Editing a nanobody against a CRM domain-containing protein

The target was a CRM domain-containing protein from the FCB group.

Target sequence: MSDLTSKQRAHLRGLAHPLKPTVHIGKEGVTDAAVDNLLETLAGSELVKVRVLEAAPQSAKATAHALAAKVADAVVIQVMGRNVTLYRPDPDEPEIRLPR

Starting nanobody, numbered sequentially along the chain: QVQLVETGGGLVQTGGSLRLSCKASGRSIKLYALGWFRQAPGKERDFVAKIKGSRGRITYADSVKGRFTISRDNASNMVYLLMNNLKPEDTAVYYCAAKPLELPRSFRPENIDYWGQGTQVTVSS

The predicted pose of the binder on its target:
Amino acid sequence: MSDLTSKQRAHLRGLAHPLKPTVHIGKEGVTDAAVDNLLETLAGSELVKVRVLEAAPQSAKATAHALAAKVADAVVIQVMGRNVTLYRPDPDEPEIRLPR
Amino acid sequence: QVQLVETGGGLVQTGGSLRLSCKASGRSIKLYALGWFRQAPGKERDFVAKIKGSRGRITYADSVKGRFTISRDNASNMVYLLMNNLKPEDTAVYYCAAKPLELPRSFRPENIDYWGQGTQVTVSS
């Protein structure tokens, strides 16, 4: 699959800025239940902000990579503090138009 | 794994209404994109409607928009299709379908993992 360009990543970061976290990762870390919750959330929105709580066993960066590894076609767009932004294009109803 | 059973088909006159039900057993329907396809004699299975995700995102085929309503009840593991203002061209076998959310493939017949047995809807002139 082709990588996102710098322009496309910047566009997605801009869209992510006003988002509130809708998925939280706590002391149990990236569990099957956390992945299921992320999948349900991504089914409704191509761009999701995840909050990595202070009790989480891994850093926000490590948590981001673990989530992306478990969700096919999910891409880490940004790790900013304890917030992780993930993008997963919807093959049927794309919401986000990426710049060229 | 999930098993799907449709009910509610039958014979109805043009302009009439029917409500189809799909009972899912096994896993929670929250983890699937769920929907309805239909197949008229000699034709392929065509998309009708789907619902997915925590907020219940809904999509309809253009031919049924404004006439059909898909809904679900996560607690009872049920998916419904309310069909109003039925036309003879809506005559088909209607299939409940499920695709796991973890699979990134589109909601198309070749990508559907679970099908019901189908229920016949016949709309008479």

All structures and outcomes described here were computed by prediction, and none was measured.

Trial 1 made G53Y in CDR2, where the binder's Gly53 only grazed the target's Glu40, Ala43 and Gly44. According to the model, the edit likely diminished binding greatly, and the starting design remained the parent sequence. The variant could not be placed reliably on the target, perhaps because an aromatic ring had no room so near this helix.

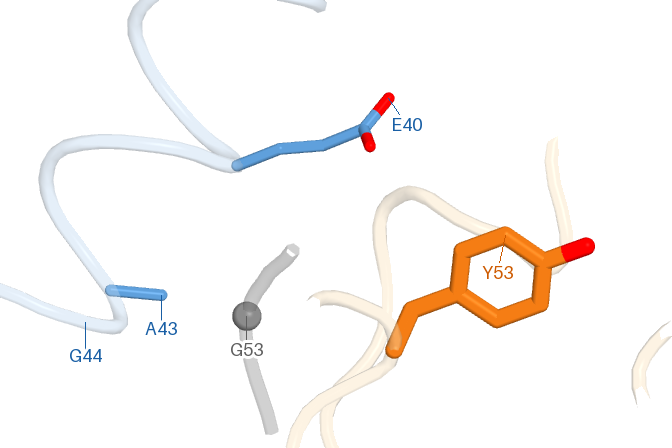
G53Y laid onto the earlier pose, with the old residue gray, the new one orange and target Glu40, Ala43 and Gly44 blue. These views use one predicted model apiece and draw its polar contacts as dashes; only those that persist from model to model count as bonds in the text.

Trial 2 made K50R in CDR2. The binder's Lys50 lay against target Asp92 and formed salt bridges with it and Glu93. The resulting nanobody was predicted to bind more tightly than the parent sequence, and the edit was carried forward. Arg50 still rested on Asp92 but bridged only to Glu93. Its broad guanidinium group may have suited this acidic loop, although the contacts alone did not explain the gain.

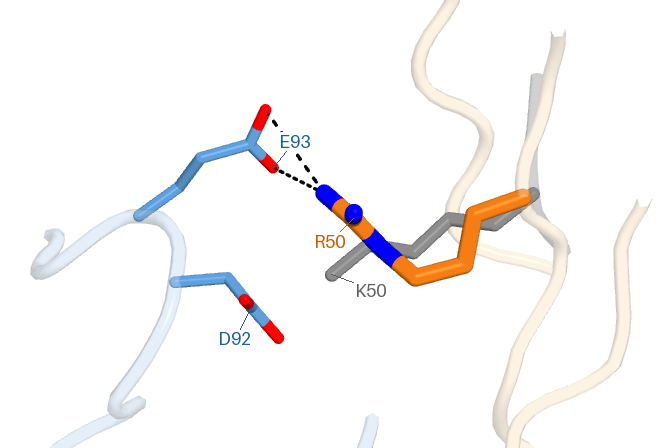
K50R beside target Asp92 and Glu93.

Trial 3 made S106F/F107L in CDR3. Ser106 brushed target Pro91 and Asp92, and the backbone of Phe107 hydrogen-bonded to Asp92. In the computational screen, the pair was predicted to weaken binding sharply. The backbone bond passed to Phe106, and Leu107 lay against Asp92. Binder Pro104 and Arg105 settled on Pro91 while Arg50, Ser54 and Arg57 lost packing, suggesting that CDR3 had shifted at the expense of CDR2.

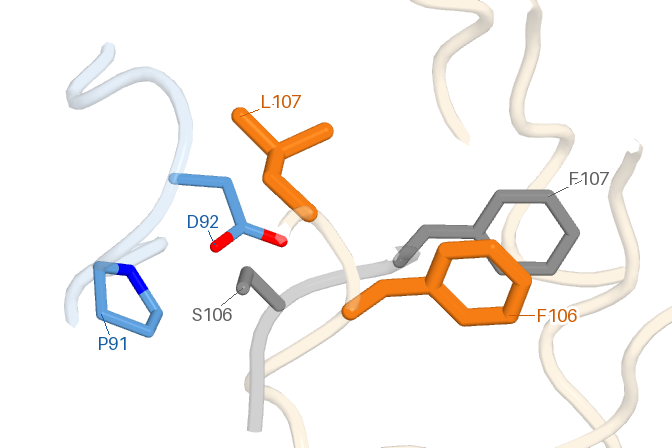
S106F/F107L beside target Pro91 and Asp92.

Trial 4 made R50E/L101Y. Arg50 paired with target Glu93, while Leu101 in CDR3 nestled against target Leu39, Glu40 and Ala43 and bonded through its backbone to Arg88. The model indicated that binding likely fell steeply, and it found no dependable bound arrangement. Charge repulsion at the acidic loop and crowding at the helix were both plausible causes.

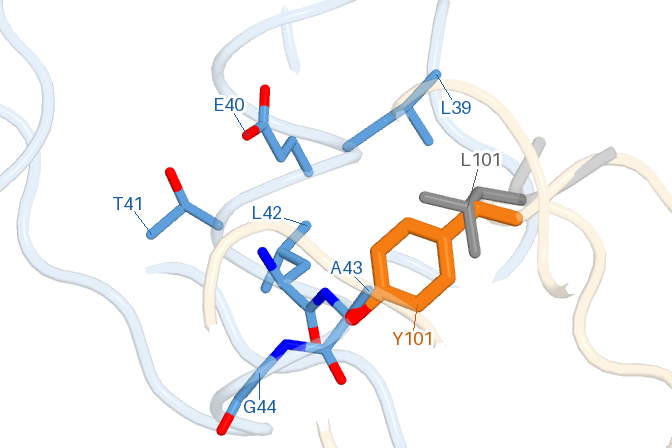
L101Y laid onto the earlier pose beside target residues Leu39 through Gly44.

Trial 5 made L31W/R57K. Leu31 in CDR1 touched target Asp36, and Arg57 in CDR2 bridged to target Asp90 and Glu95 and bonded to the Glu93 backbone. The variant was modelled as a much looser binder than the parent sequence. Trp31 still touched Asp36, and Lys57 kept the bridges but not the backbone bond or the packing on Glu95. Binder Lys30 lost its hold on target Glu40, possibly displaced by the bulky neighbouring indole.

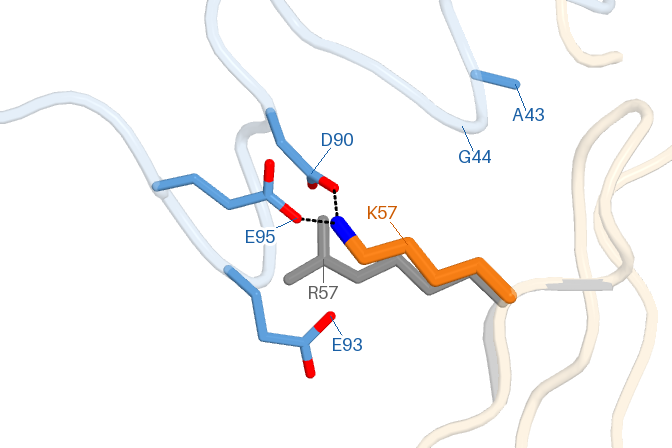
R57K beside target Asp90, Glu93 and Glu95.

Trial 6 made L101I, changing the leucine that sat against target Leu39, Glu40 and Ala43. The screen predicted a large loss of binding. Ile101 retained those partners and the backbone bond to target Arg88, so the contacts offered no explanation. Isoleucine branches closer to the backbone, which may have fitted the helix surface less well.

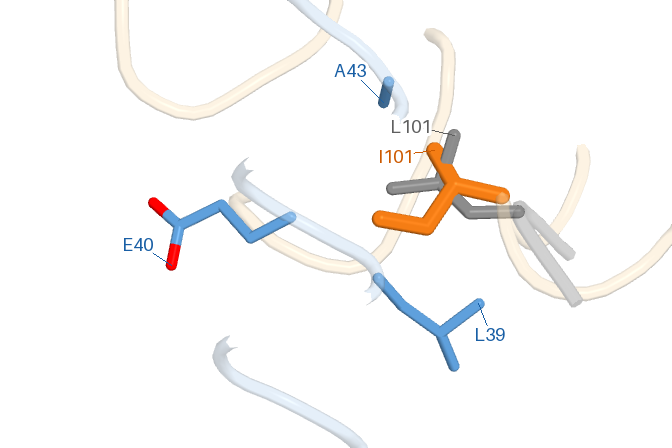
L101I beside target Leu39, Glu40 and Ala43.

Trial 7 made R50Y, replacing the arginine that rested on target Asp92 and paired with Glu93. By the model's account, this likely diminished binding. Tyr50 hydrogen-bonded to Asp92 but could form no salt bridge, and binder Arg57 lost its links to target Asp90 and Glu93. New CDR3 hydrogen bonds to target Leu42, Ala72 and Arg88 apparently did not repay the missing positive charge.

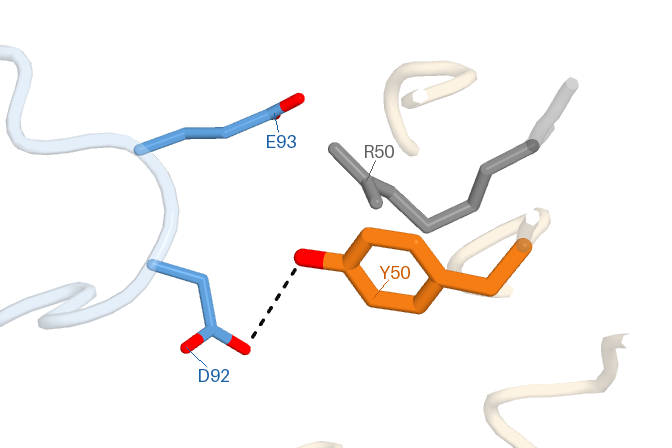
R50Y beside target Asp92 and Glu93.

Trial 8 made K30S/R50K. Lys30 in CDR1 lay against target Glu40 in a salt bridge, and Arg50 engaged target Asp92 and Glu93. This nanobody was expected to bind far more loosely than the parent sequence. Ser30 offered Glu40 only a hydrogen bond, Lys50 bridged to both loop acids, and binder Arg57 lost its bond to the Glu93 backbone. Losing the charge pair at the helix may have compounded the reversal of K50R.

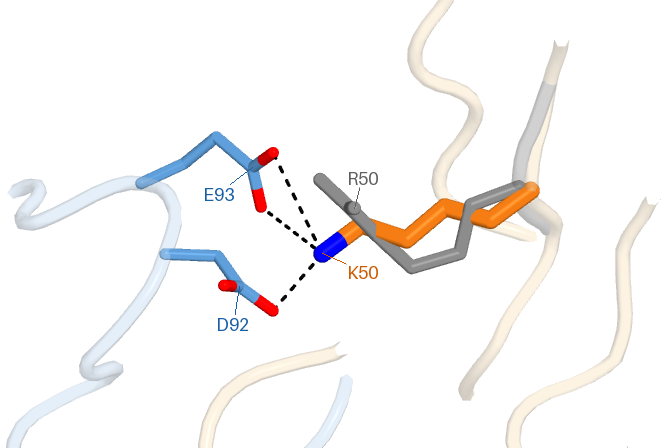
R50K beside target Asp92 and Glu93.

Trial 9 made F107N, at the residue whose backbone bonded to target Asp92. In the screen, the edit was predicted to weaken binding. Asn107 scarcely reached Asp92, and CDR2 lost some packing, although binder Arg57 came to lie on target Glu93 and CDR3 gained backbone bonds to target Ala72 and Arg88. The phenyl ring may have helped hold the binder's loop in position.

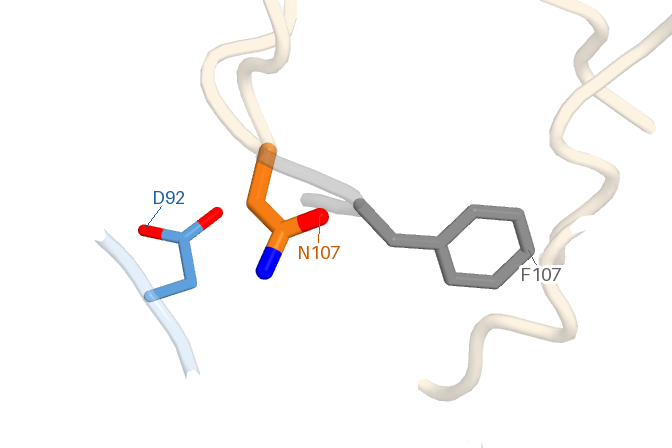
F107N beside target Asp92.

Trial 10 made K30V/S54I. Both original residues leaned on target Glu40, with which Lys30 also formed a salt bridge. The model suggested that binding was likely much diminished, and it yielded no trustworthy placement. Two branched hydrocarbon side chains were probably poor company for a carboxylate, though their effects were not separated.

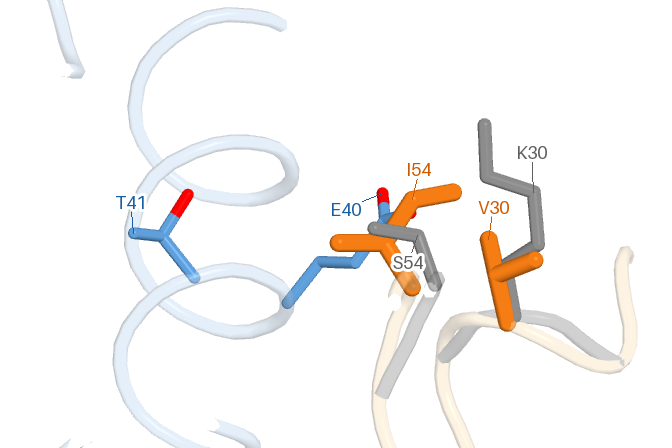
K30V/S54I laid onto the earlier pose beside target Glu40 and Thr41.

Trial 11 made R27F in CDR1, where Arg27 had no lasting contact with the target. The variant was computed to bind about as tightly as the parent sequence and was not kept. Phe27 found no regular partner either, consistent with a position at the margin of the interface.

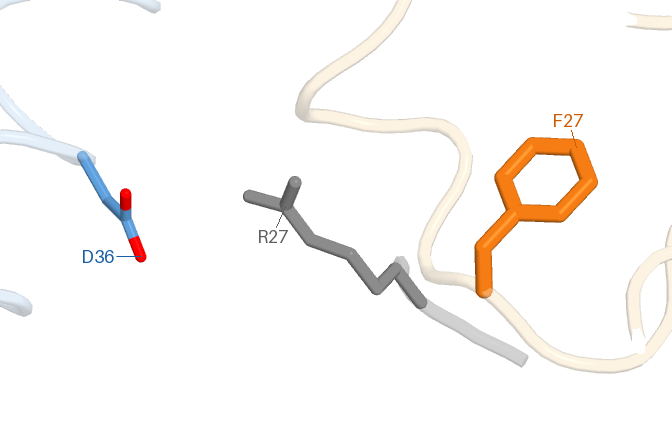
R27F with target Asp36.

Trial 12 made R105Q in CDR3, where Arg105 just skimmed target Pro91. The screen predicted essentially unchanged binding, and the parent sequence stood. Gln105 skimmed the same proline, and binder Ser106 settled against it. The positive charge at position 105 therefore seemed dispensable.

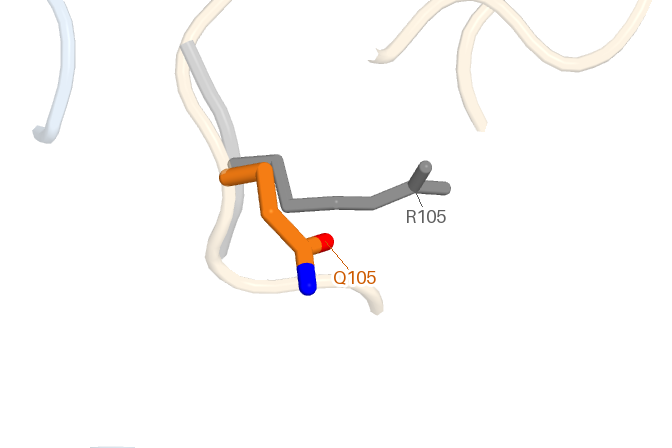
R105Q, with no target residue near enough to be drawn.

Trial 13 made T59G/S106Y. Thr59 in CDR2 touched and hydrogen-bonded to target Glu93, while Ser106 lightly met target Pro91 and Asp92. Judging from the model, the pair likely reduced binding. Gly59 hardly reached Glu93, Tyr106 lay against Pro91, and binder Arg57 lost its packing on target Glu95. The new ring contact may have been too little to replace the threonine's interactions.

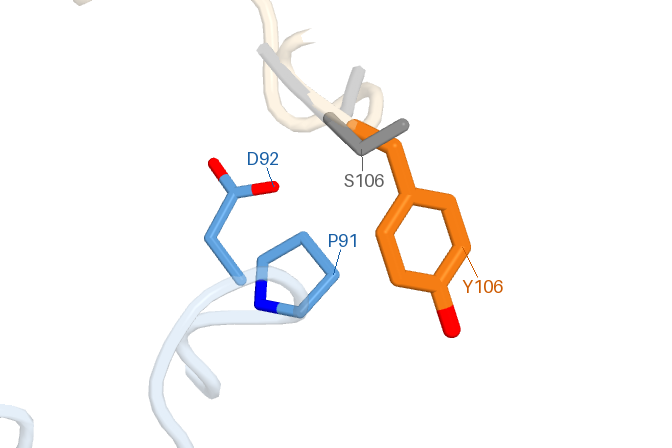
S106Y beside target Pro91 and Asp92.

Trial 14 made R57K/P104N. Arg57 engaged target Asp90, Glu95 and the Glu93 backbone, and Pro104 in CDR3 rested on target Ala72 and Asp73. The result was a tighter predicted binder than the parent sequence, and both edits were carried forward. Lys57 preserved the salt bridges and backbone bond. Asn104 fitted against target Asp73, Arg88 and Pro91 and hydrogen-bonded to the Pro89 backbone. Asparagine can donate hydrogen bonds where proline cannot, which may have helped, but neither edit was tested alone.

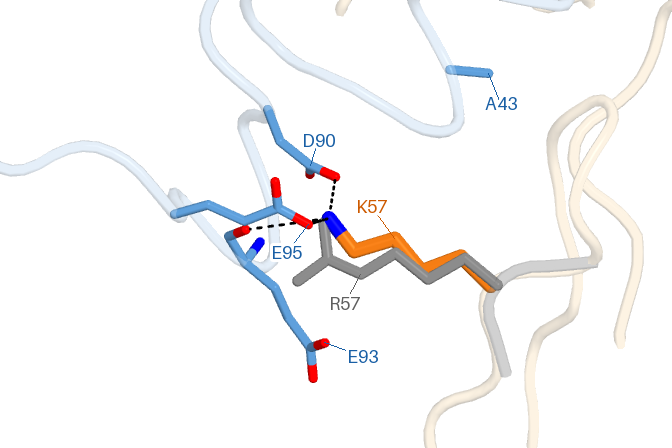
R57K beside target Ala43, Asp90, Glu93 and Glu95.

Trial 15 made G53D/K57V. Gly53 grazed the target helix at Glu40, Ala43 and Gly44, and Lys57 bridged to target Asp90 and Glu95. In the screen, these edits were predicted to weaken binding severely. Asp53 pressed on Ala43 and Val57 on Gly44, but the bridges were gone. Binder Lys52 also lost a bridge to target Asp92, and binder Ser54 let go of Glu40. Removing a positive charge and adding a negative one probably suited this acidic surface poorly.

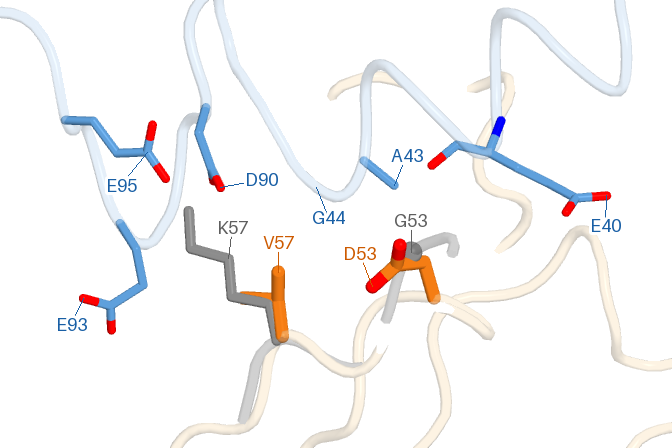
G53D/K57V beside target Glu40, Ala43, Gly44, Asp90, Glu93 and Glu95.

Trial 16 made G56D/R105N. Gly56 in CDR2 had no persistent target contact, and Arg105 only brushed target Pro91 and Asp92. According to the model, the pair likely enhanced binding, and both edits joined the parent sequence. Asp56 and Asn105 were no more engaged than their predecessors, but binder Lys57 now lay against target Glu95. The edited residues' contacts did not explain the gain, which may have come from a change in loop shape.

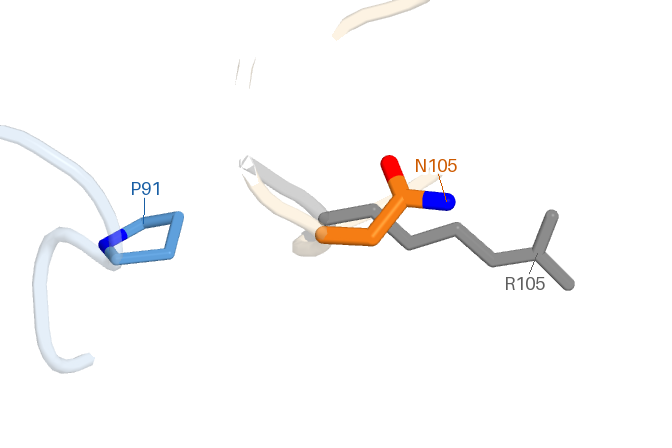
R105N beside target Pro91.

Trial 17 made L31V/R50K, where Leu31 touched target Asp36 and Arg50 met target Asp92 and Glu93. The variant was modelled as about as tight a binder as the parent sequence and was not adopted. Val31 still touched Asp36, and Lys50 traded packing on Asp92 for a salt bridge. Binder Arg27 gained a bridge to Asp36 and binder Ser106 a hydrogen bond to Asp92, which may have offset any cost of losing the arginine.

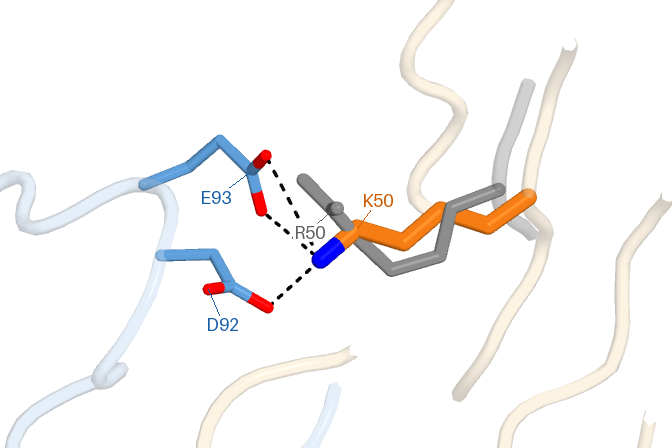
R50K beside target Asp92 and Glu93.

Trial 18 made R50K/E102I. Arg50 met the same two target acids, while Glu102 in CDR3 lay on target Leu39 and bonded through its backbone to target Arg88. The screen predicted no clear change in binding, and the edits were set aside. Lys50 again bridged to Asp92 and Glu93, and binder Ser106 bonded to Asp92. Ile102 kept both of the glutamate's interactions, suggesting that neither needed a carboxylate.

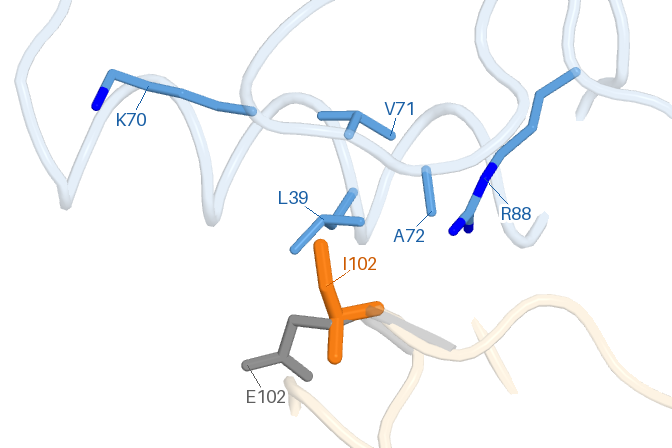
E102I beside target Leu39, Ala72 and Arg88.

The best design overall came from trial 16 and carried K50R/G56D/R57K/P104N/R105N. It was predicted to bind far better than the starting nanobody, with a confidently modelled interface.

Final sequence: QVQLVETGGGLVQTGGSLRLSCKASGRSIKLYALGWFRQAPGKERDFVARIKGSRDKITYADSVKGRFTISRDNASNMVYLLMNNLKPEDTAVYYCAAKPLELNNSFRPENIDYWGQGTQVTVSS

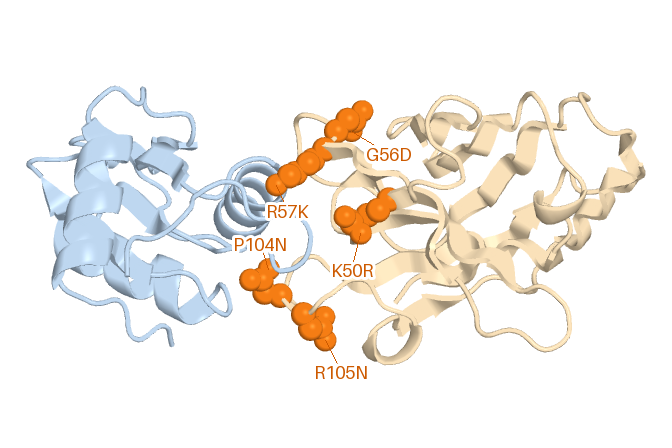
The final complex, with the target pale blue, the binder pale orange and the side chains that differ from the start as orange spheres.

The predictions favored a binder that met the target's acidic loop, Asp90 through Glu95, with positive side chains at positions 50, 52 and 57. Arginine outdid lysine at 50 when changed alone, though lysine was tolerated in two later combinations. Binder Thr59 and the backbone of Phe107 supported the hold on this loop, and asparagine at 104, introduced together with lysine at 57, added a bond to its backbone. Asp56 and Asn105 were favored as a pair despite making little or no contact.

Against the target helix from Asp36 to Gly44, the predictions favored lysine at binder position 30, a modest aliphatic residue at 31, glycine at 53, serine at 54 and leucine at 101, where even isoleucine fared badly. They disfavored a bulky ring at 53, replacement of Phe107, and designs lacking the positive charge at 30, 50 or 57, although the evidence for positions 30, 31, 54, 57 and 59 came only from combined edits.